A binder aimed at this site on the EfeO-type cupredoxin-like domain-containing protein from Kiloniella faced a surface built mostly of loops, where charged, polar and hydrophobic side chains lay close together. The chemical problem was to cover the nonpolar groups without leaving the polar ones cut off from water and short of partners. Variants of a nanobody were each compared with the baseline, the best design up to that point. All structures and effects on binding were computed rather than measured.

Target sequence: MNLVGATGVLVASTRISTGVFVGGSTLAGLSSLTNAADNSREHTVEIRNLVFVPDVIEVCPGDKIRWINRDISPHTATALDGRWDTEELTLNQRRTLIVTKDMAGEYYCLFHPHMRGEIRLREKA

Starting nanobody: EVQLVESGGGLVKPGGSLRLSCAASGFIFDDNEMAWFRQAPGKEREFVSAIGLGDRTFYADSVKGRFTISRDNAKNSLYLQMNSLRAEDTAVYYCAAREDDDDGEISKYWGQGTLVTVSS

Residues are numbered sequentially along each chain, not by an antibody scheme, and belong to the nanobody unless identified as the target's.

## Candidate 1: N32Y

In CDR1, N32 only grazed target N49. With tyrosine in its place, predicted binding was reduced, and the starting design remained the baseline. The complex could not be modelled reliably, though the ring may have been too bulky for this part of the loop.

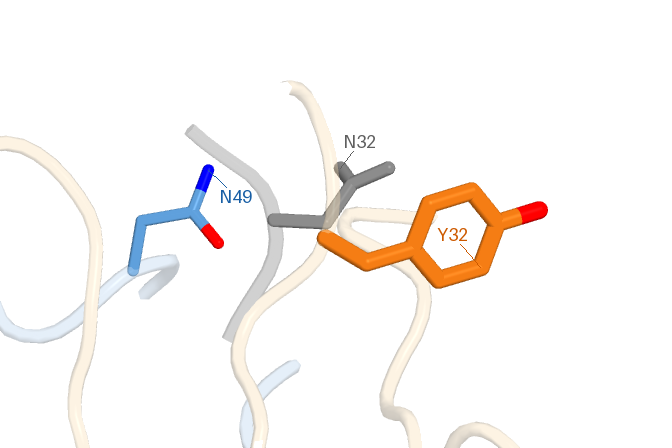
N32Y near target N49, with the variant laid onto the earlier pose, the old side chain gray, the new one orange and the target blue. Each close-up shows one of several predicted models, with close polar atoms joined by dashes; only those that persist from model to model count as bonds in the text.

## Candidate 2: L53N

L53 in CDR2 rested against target N49 and V51 and shared a backbone-to-backbone hydrogen bond with the former. Asparagine was predicted to diminish binding and was not kept. No dependable pose emerged, but a polar amide plausibly made a poor replacement for leucine's hydrophobic packing.

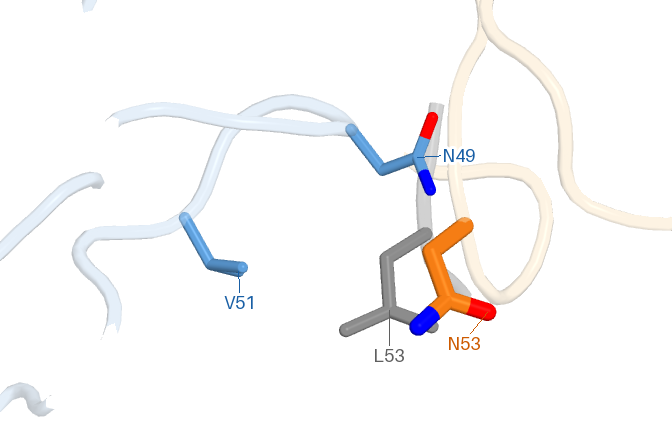
L53N beside target N49 and V51.

## Candidate 3: T57H

T57, also in CDR2, used its backbone to hydrogen-bond to target H112. Histidine left predicted binding essentially unchanged, so threonine stayed. The new residue merely brushed target L50 and H112, while R98 gained a salt bridge to target D71, which may have offset the lost bond.

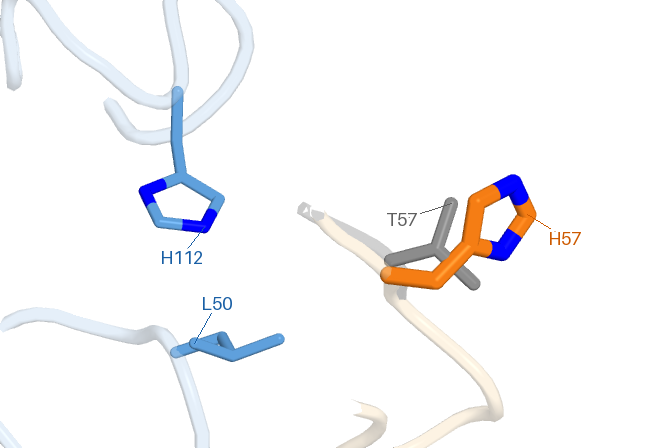
T57H with target L50 and H112.

## Candidate 4: F58W

The CDR2 residue F58 lay against target F111 and H112. The modelled interaction got weaker with tryptophan, and the baseline stood. The variant's placement was uncertain, leaving only the inference that the larger indole fitted poorly beside these target rings.

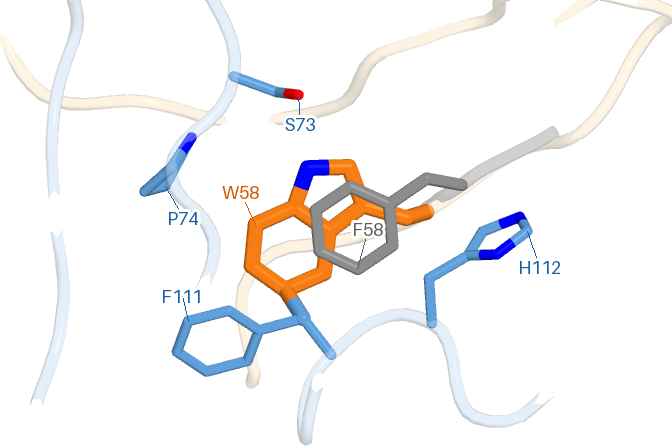
F58W among target S73, P74, F111 and H112.

## Candidate 5: R98Q

R98 in CDR3 hydrogen-bonded to target N49 and sat near the like charge of target R48. Glutamine improved predicted binding and entered the baseline.

The nanobody shifted, and Q98 packed against target D71 and I72, hydrogen-bonding to the former and to the backbone of the latter. Framework residues F37 and F47 reached target L91 and T90, respectively, and R56 bonded to the backbone of target F111. In exchange, D31 and E33 lost their backbone bonds to target N49, and E33 its packing against target D71. The neutral amide probably relieved repulsion while supplying well-placed hydrogen bonds, although the wider rearrangement may also have contributed.

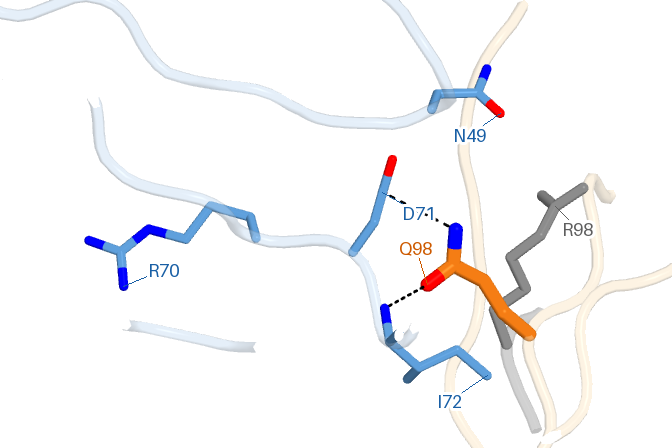
R98Q with target N49, R70, D71 and I72, the old binder laid onto the new pose.

## Candidate 6: I106G

In the shifted pose, I106 of CDR3 leaned on target N49. Removing its side chain made little difference to predicted binding, and isoleucine was retained. Glycine kept only a marginal contact with that asparagine, suggesting that the packing had contributed little.

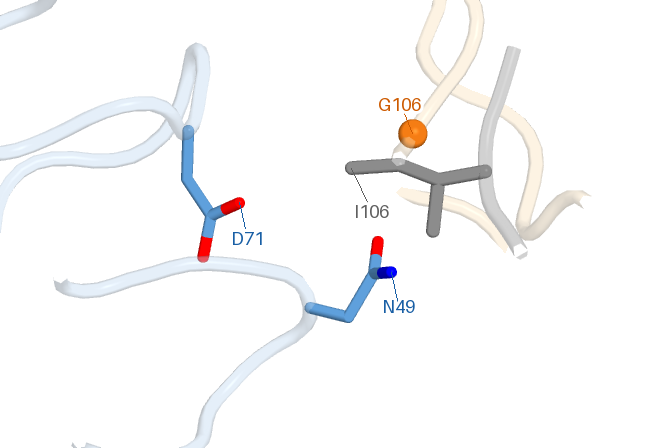
I106G near target N49 and D71.

## Candidate 7: R56N+F58H

Within CDR2, R56 bonded to the backbone of target F111, while F58 contacted target P74, F111 and H112. The paired substitutions were predicted to boost binding, and both were carried forward.

N56 preserved the backbone bond. H58 packed against target P74, E88 and F111 and formed a hydrogen bond to the glutamate. An imidazole offers both a flat face and a polar nitrogen, which would suit a nonpolar patch bordered by a carboxylate. Neither substitution was tested alone, however, so the gain could not be assigned to either.

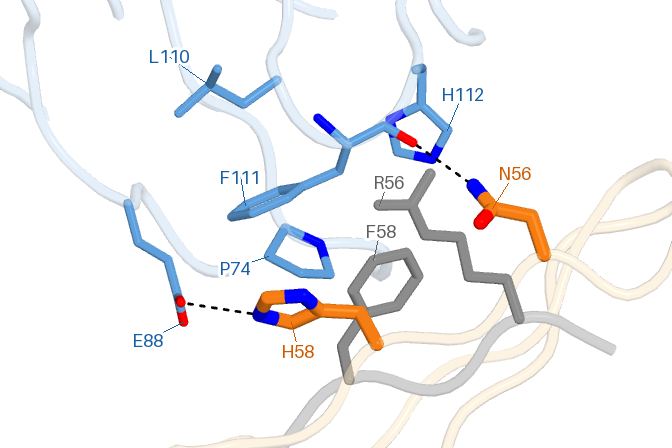
R56N+F58H with target P74, E88, L110, F111 and H112.

## Candidate 8: A96Q

A96, at the base of CDR3, made glancing contact with target I72. The modelled interaction became far weaker with glutamine, so alanine stayed. There was no trustworthy pose to inspect, but the longer polar side chain may have found no room beside the target isoleucine.

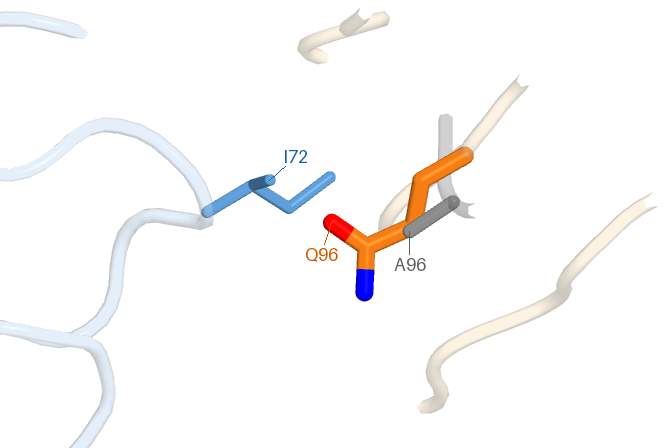
A96Q next to target I72.

## Candidate 9: K108Q

K108 in CDR3 hydrogen-bonded to the backbone of target R70 and lay along target I72 and L91. Predicted binding was improved by glutamine, giving a new baseline.

Q108 kept the bond and the contact with target I72 but no longer packed against target L91, and H58 lost its packing against target E88. These contacts did not explain the gain. One possibility was that a neutral amide was easier than a cation to accommodate near target R70.

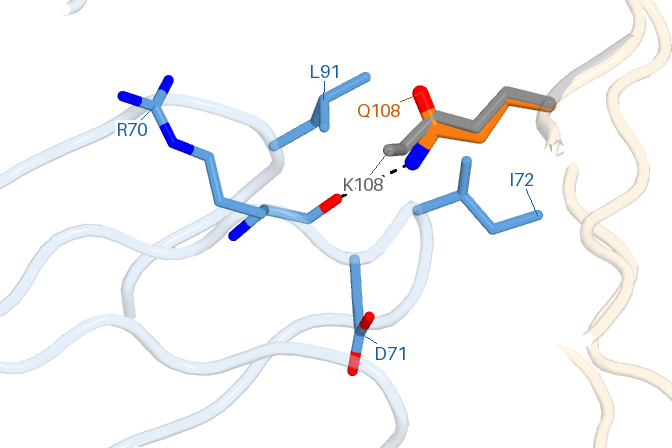
K108Q with target R70, D71, I72 and L91, the old binder laid onto the new pose.

## Candidate 10: Q98K+I106R

Two positive charges were introduced into CDR3, where Q98 bonded to target D71 and the backbone of target I72, and I106 touched target N49. Predicted binding fell sharply, and the pair was discarded. No reliable complex was obtained. Loss of the amide's bonds and repulsion from target R48 and R70 were both plausible causes, and the two substitutions could not be separated.

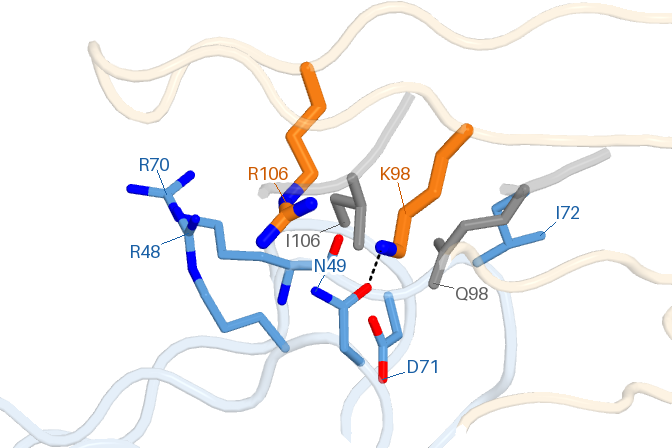
Q98K+I106R amid target R48, N49, R70, D71 and I72.

## Candidate 11: E33N

E33 in CDR1 packed against target L50 and I72 and hydrogen-bonded to target S73. Asparagine weakened the modelled interaction and was not adopted. It retained the contacts with target I72 and S73 but fell short of target L50, suggesting that glutamate's length, or perhaps its charge, mattered.

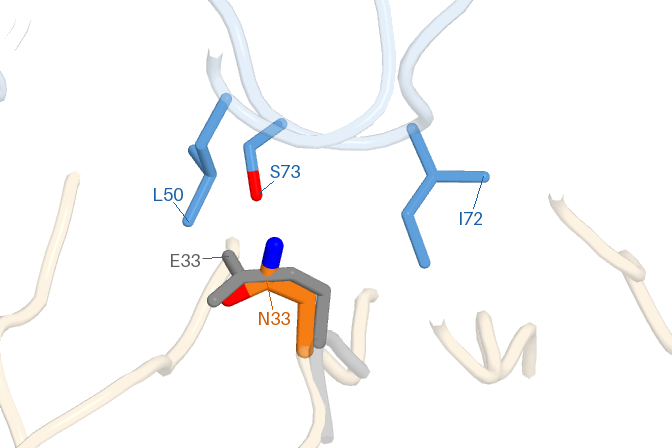
E33N with target L50, I72 and S73.

## Candidate 12: E33Y

The same glutamate, contacting target L50, I72 and S73, was next replaced by tyrosine. This too was predicted to diminish binding, and E33 remained. The ring packed against all three and bonded to target H112, but the hydrogen bond to target S73 disappeared. A50 also lost its packing against that serine, and N56 its bond to target F111. Reach alone was apparently insufficient, and the added bulk may have disturbed CDR2.

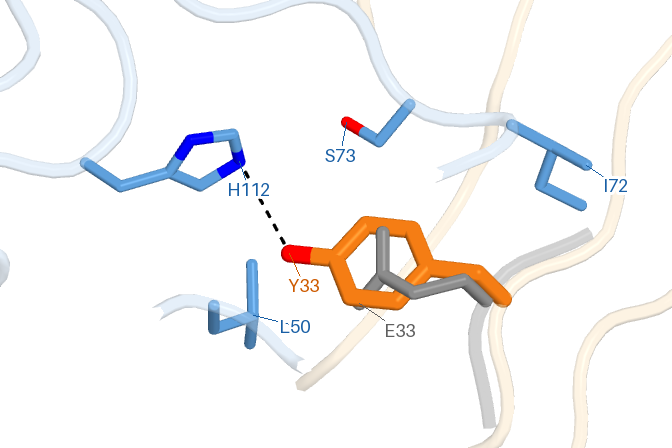
E33Y with target L50, I72, S73 and H112.

## Candidate 13: M34S+I106K

M34 in CDR1 scarcely met target I72, while I106 rested on target N49. Together the substitutions reduced predicted binding, and neither was kept. Both new residues made much the same contacts as before, but D100 in CDR3 lost its hydrogen bond to target N49. Serine may have supported CDR1 less well, or lysine may have been unfavorable near the target's arginines.

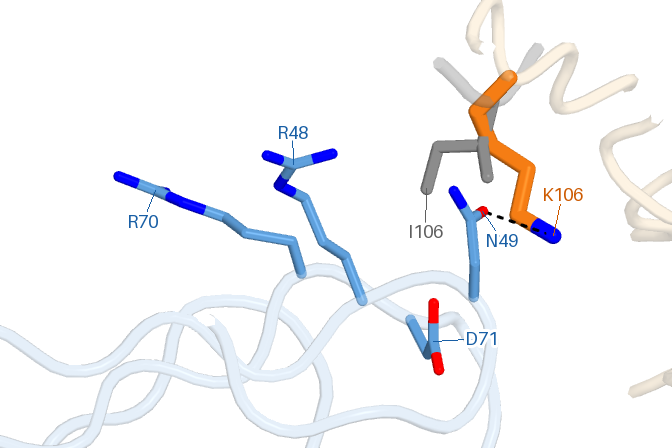
I106K near target R48, N49, R70 and D71.

## Candidate 14: M34F+G104K

Here M34, with its slight contact to target I72, was changed alongside G104 of CDR3, whose backbone bonded to target R48. The modelled interaction held about steady, and the baseline was retained. Both contacts survived, although E33 lost its packing against target L50, and A50 against target S73. A backbone bond need not depend on the side chain, which may explain why lysine was tolerated in this pair.

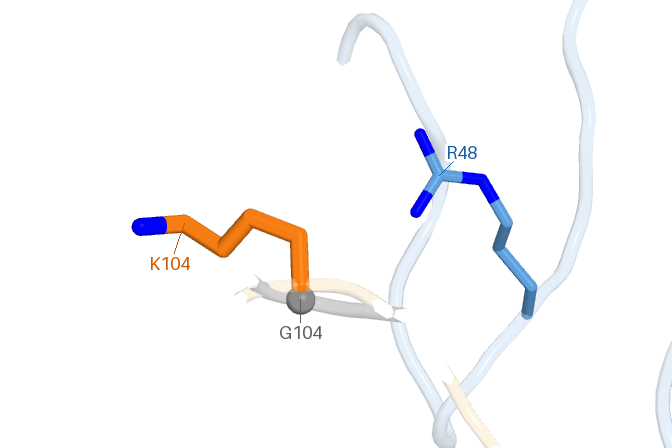
G104K beside target R48.

## Candidate 15: A97L

A97 in CDR3 was only just in contact with target I72. Leucine had no appreciable effect on predicted binding and was not carried forward. The contact remained marginal, so the extra bulk probably pointed away from the target.

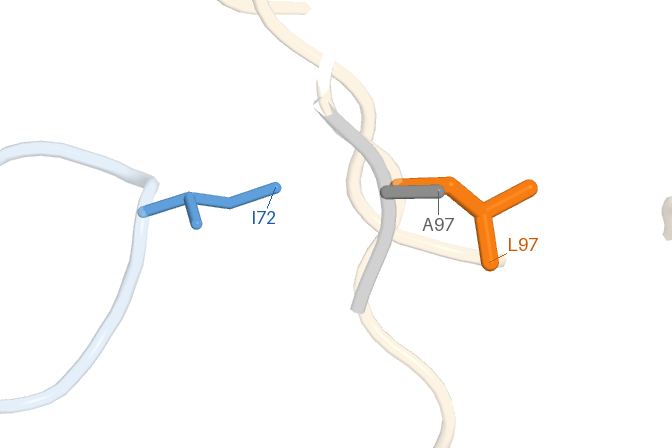
A97L near target I72.

## Candidate 16: D100N

D100 both packed against target N49 and hydrogen-bonded to it. Predicted binding was about the same with asparagine, and aspartate stayed. N100 kept both interactions, implying that they did not require a charge. Elsewhere, I106 gained packing against target R70, while E33 lost it against target L50.

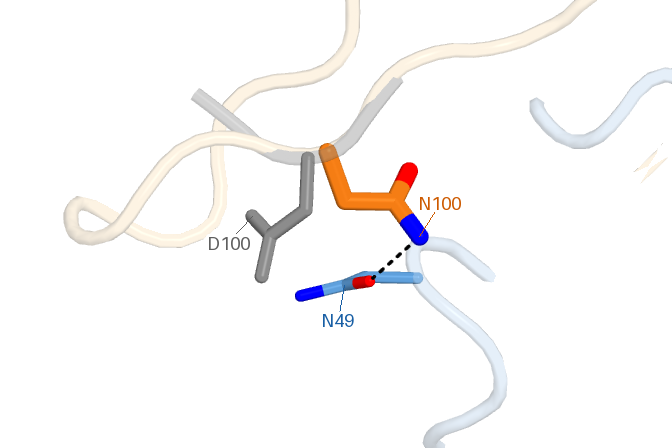
D100N with target N49.

## Candidate 17: A35S+E105I

A35 in CDR1 sat against target I72, and E105 in CDR3 lightly touched target R48. The double substitution was predicted to diminish binding greatly and was rejected. The pose could not be established. Serine may have placed a hydroxyl against a hydrophobic surface, while isoleucine removed a negative charge near an arginine; either or both could have been responsible.

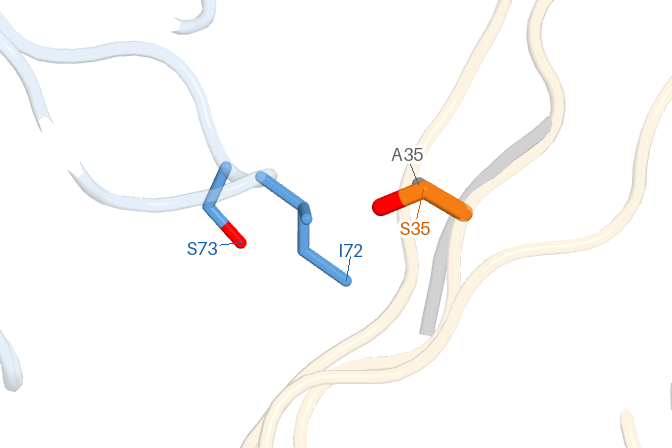
A35S with target I72 and S73, the variant laid onto the earlier pose.

## The resulting interface

The best design was candidate 9, carrying R56N+F58H+R98Q+K108Q. Its predicted binding was far better than that of the starting nanobody, and its interface was modelled with moderate confidence.

Final sequence: EVQLVESGGGLVKPGGSLRLSCAASGFIFDDNEMAWFRQAPGKEREFVSAIGLGDNTHYADSVKGRFTISRDNAKNSLYLQMNSLRAEDTAVYYCAAQEDDDDGEISQYWGQGTLVTVSS

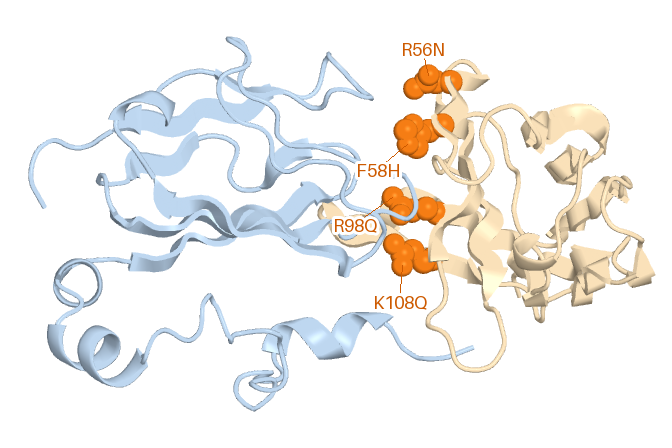
The final complex, with the target pale blue, the nanobody pale orange and the side chains that differ from the start as orange spheres.

The predictions favored a binder that surrounded target I72 with small side chains at 35 and 96, an aromatic ring at 37, and neutral glutamines at 98 and 108 to hydrogen-bond with the target's R70–I72 stretch. Glutamate was preferred at 33, where it reached target L50 and bonded to target S73. In CDR2, leucine was favored over asparagine at 53, as was the pairing of N56 and H58 for bonding to the target's F111 backbone and E88. Framework aromatics F37, F47 and W110 covered target P74, T90 and L91, although their replacement was not tested.

Positions 57, 97, 100 and 106 each tolerated a substitution, as did 34 and 104 together. The predictions argued against positive charge at 98 and 108, larger residues at 32, 58 and 96, and a shorter or aromatic side chain at 33. They also disfavored M34S+I106K and, more strongly, Q98K+I106R and A35S+E105I.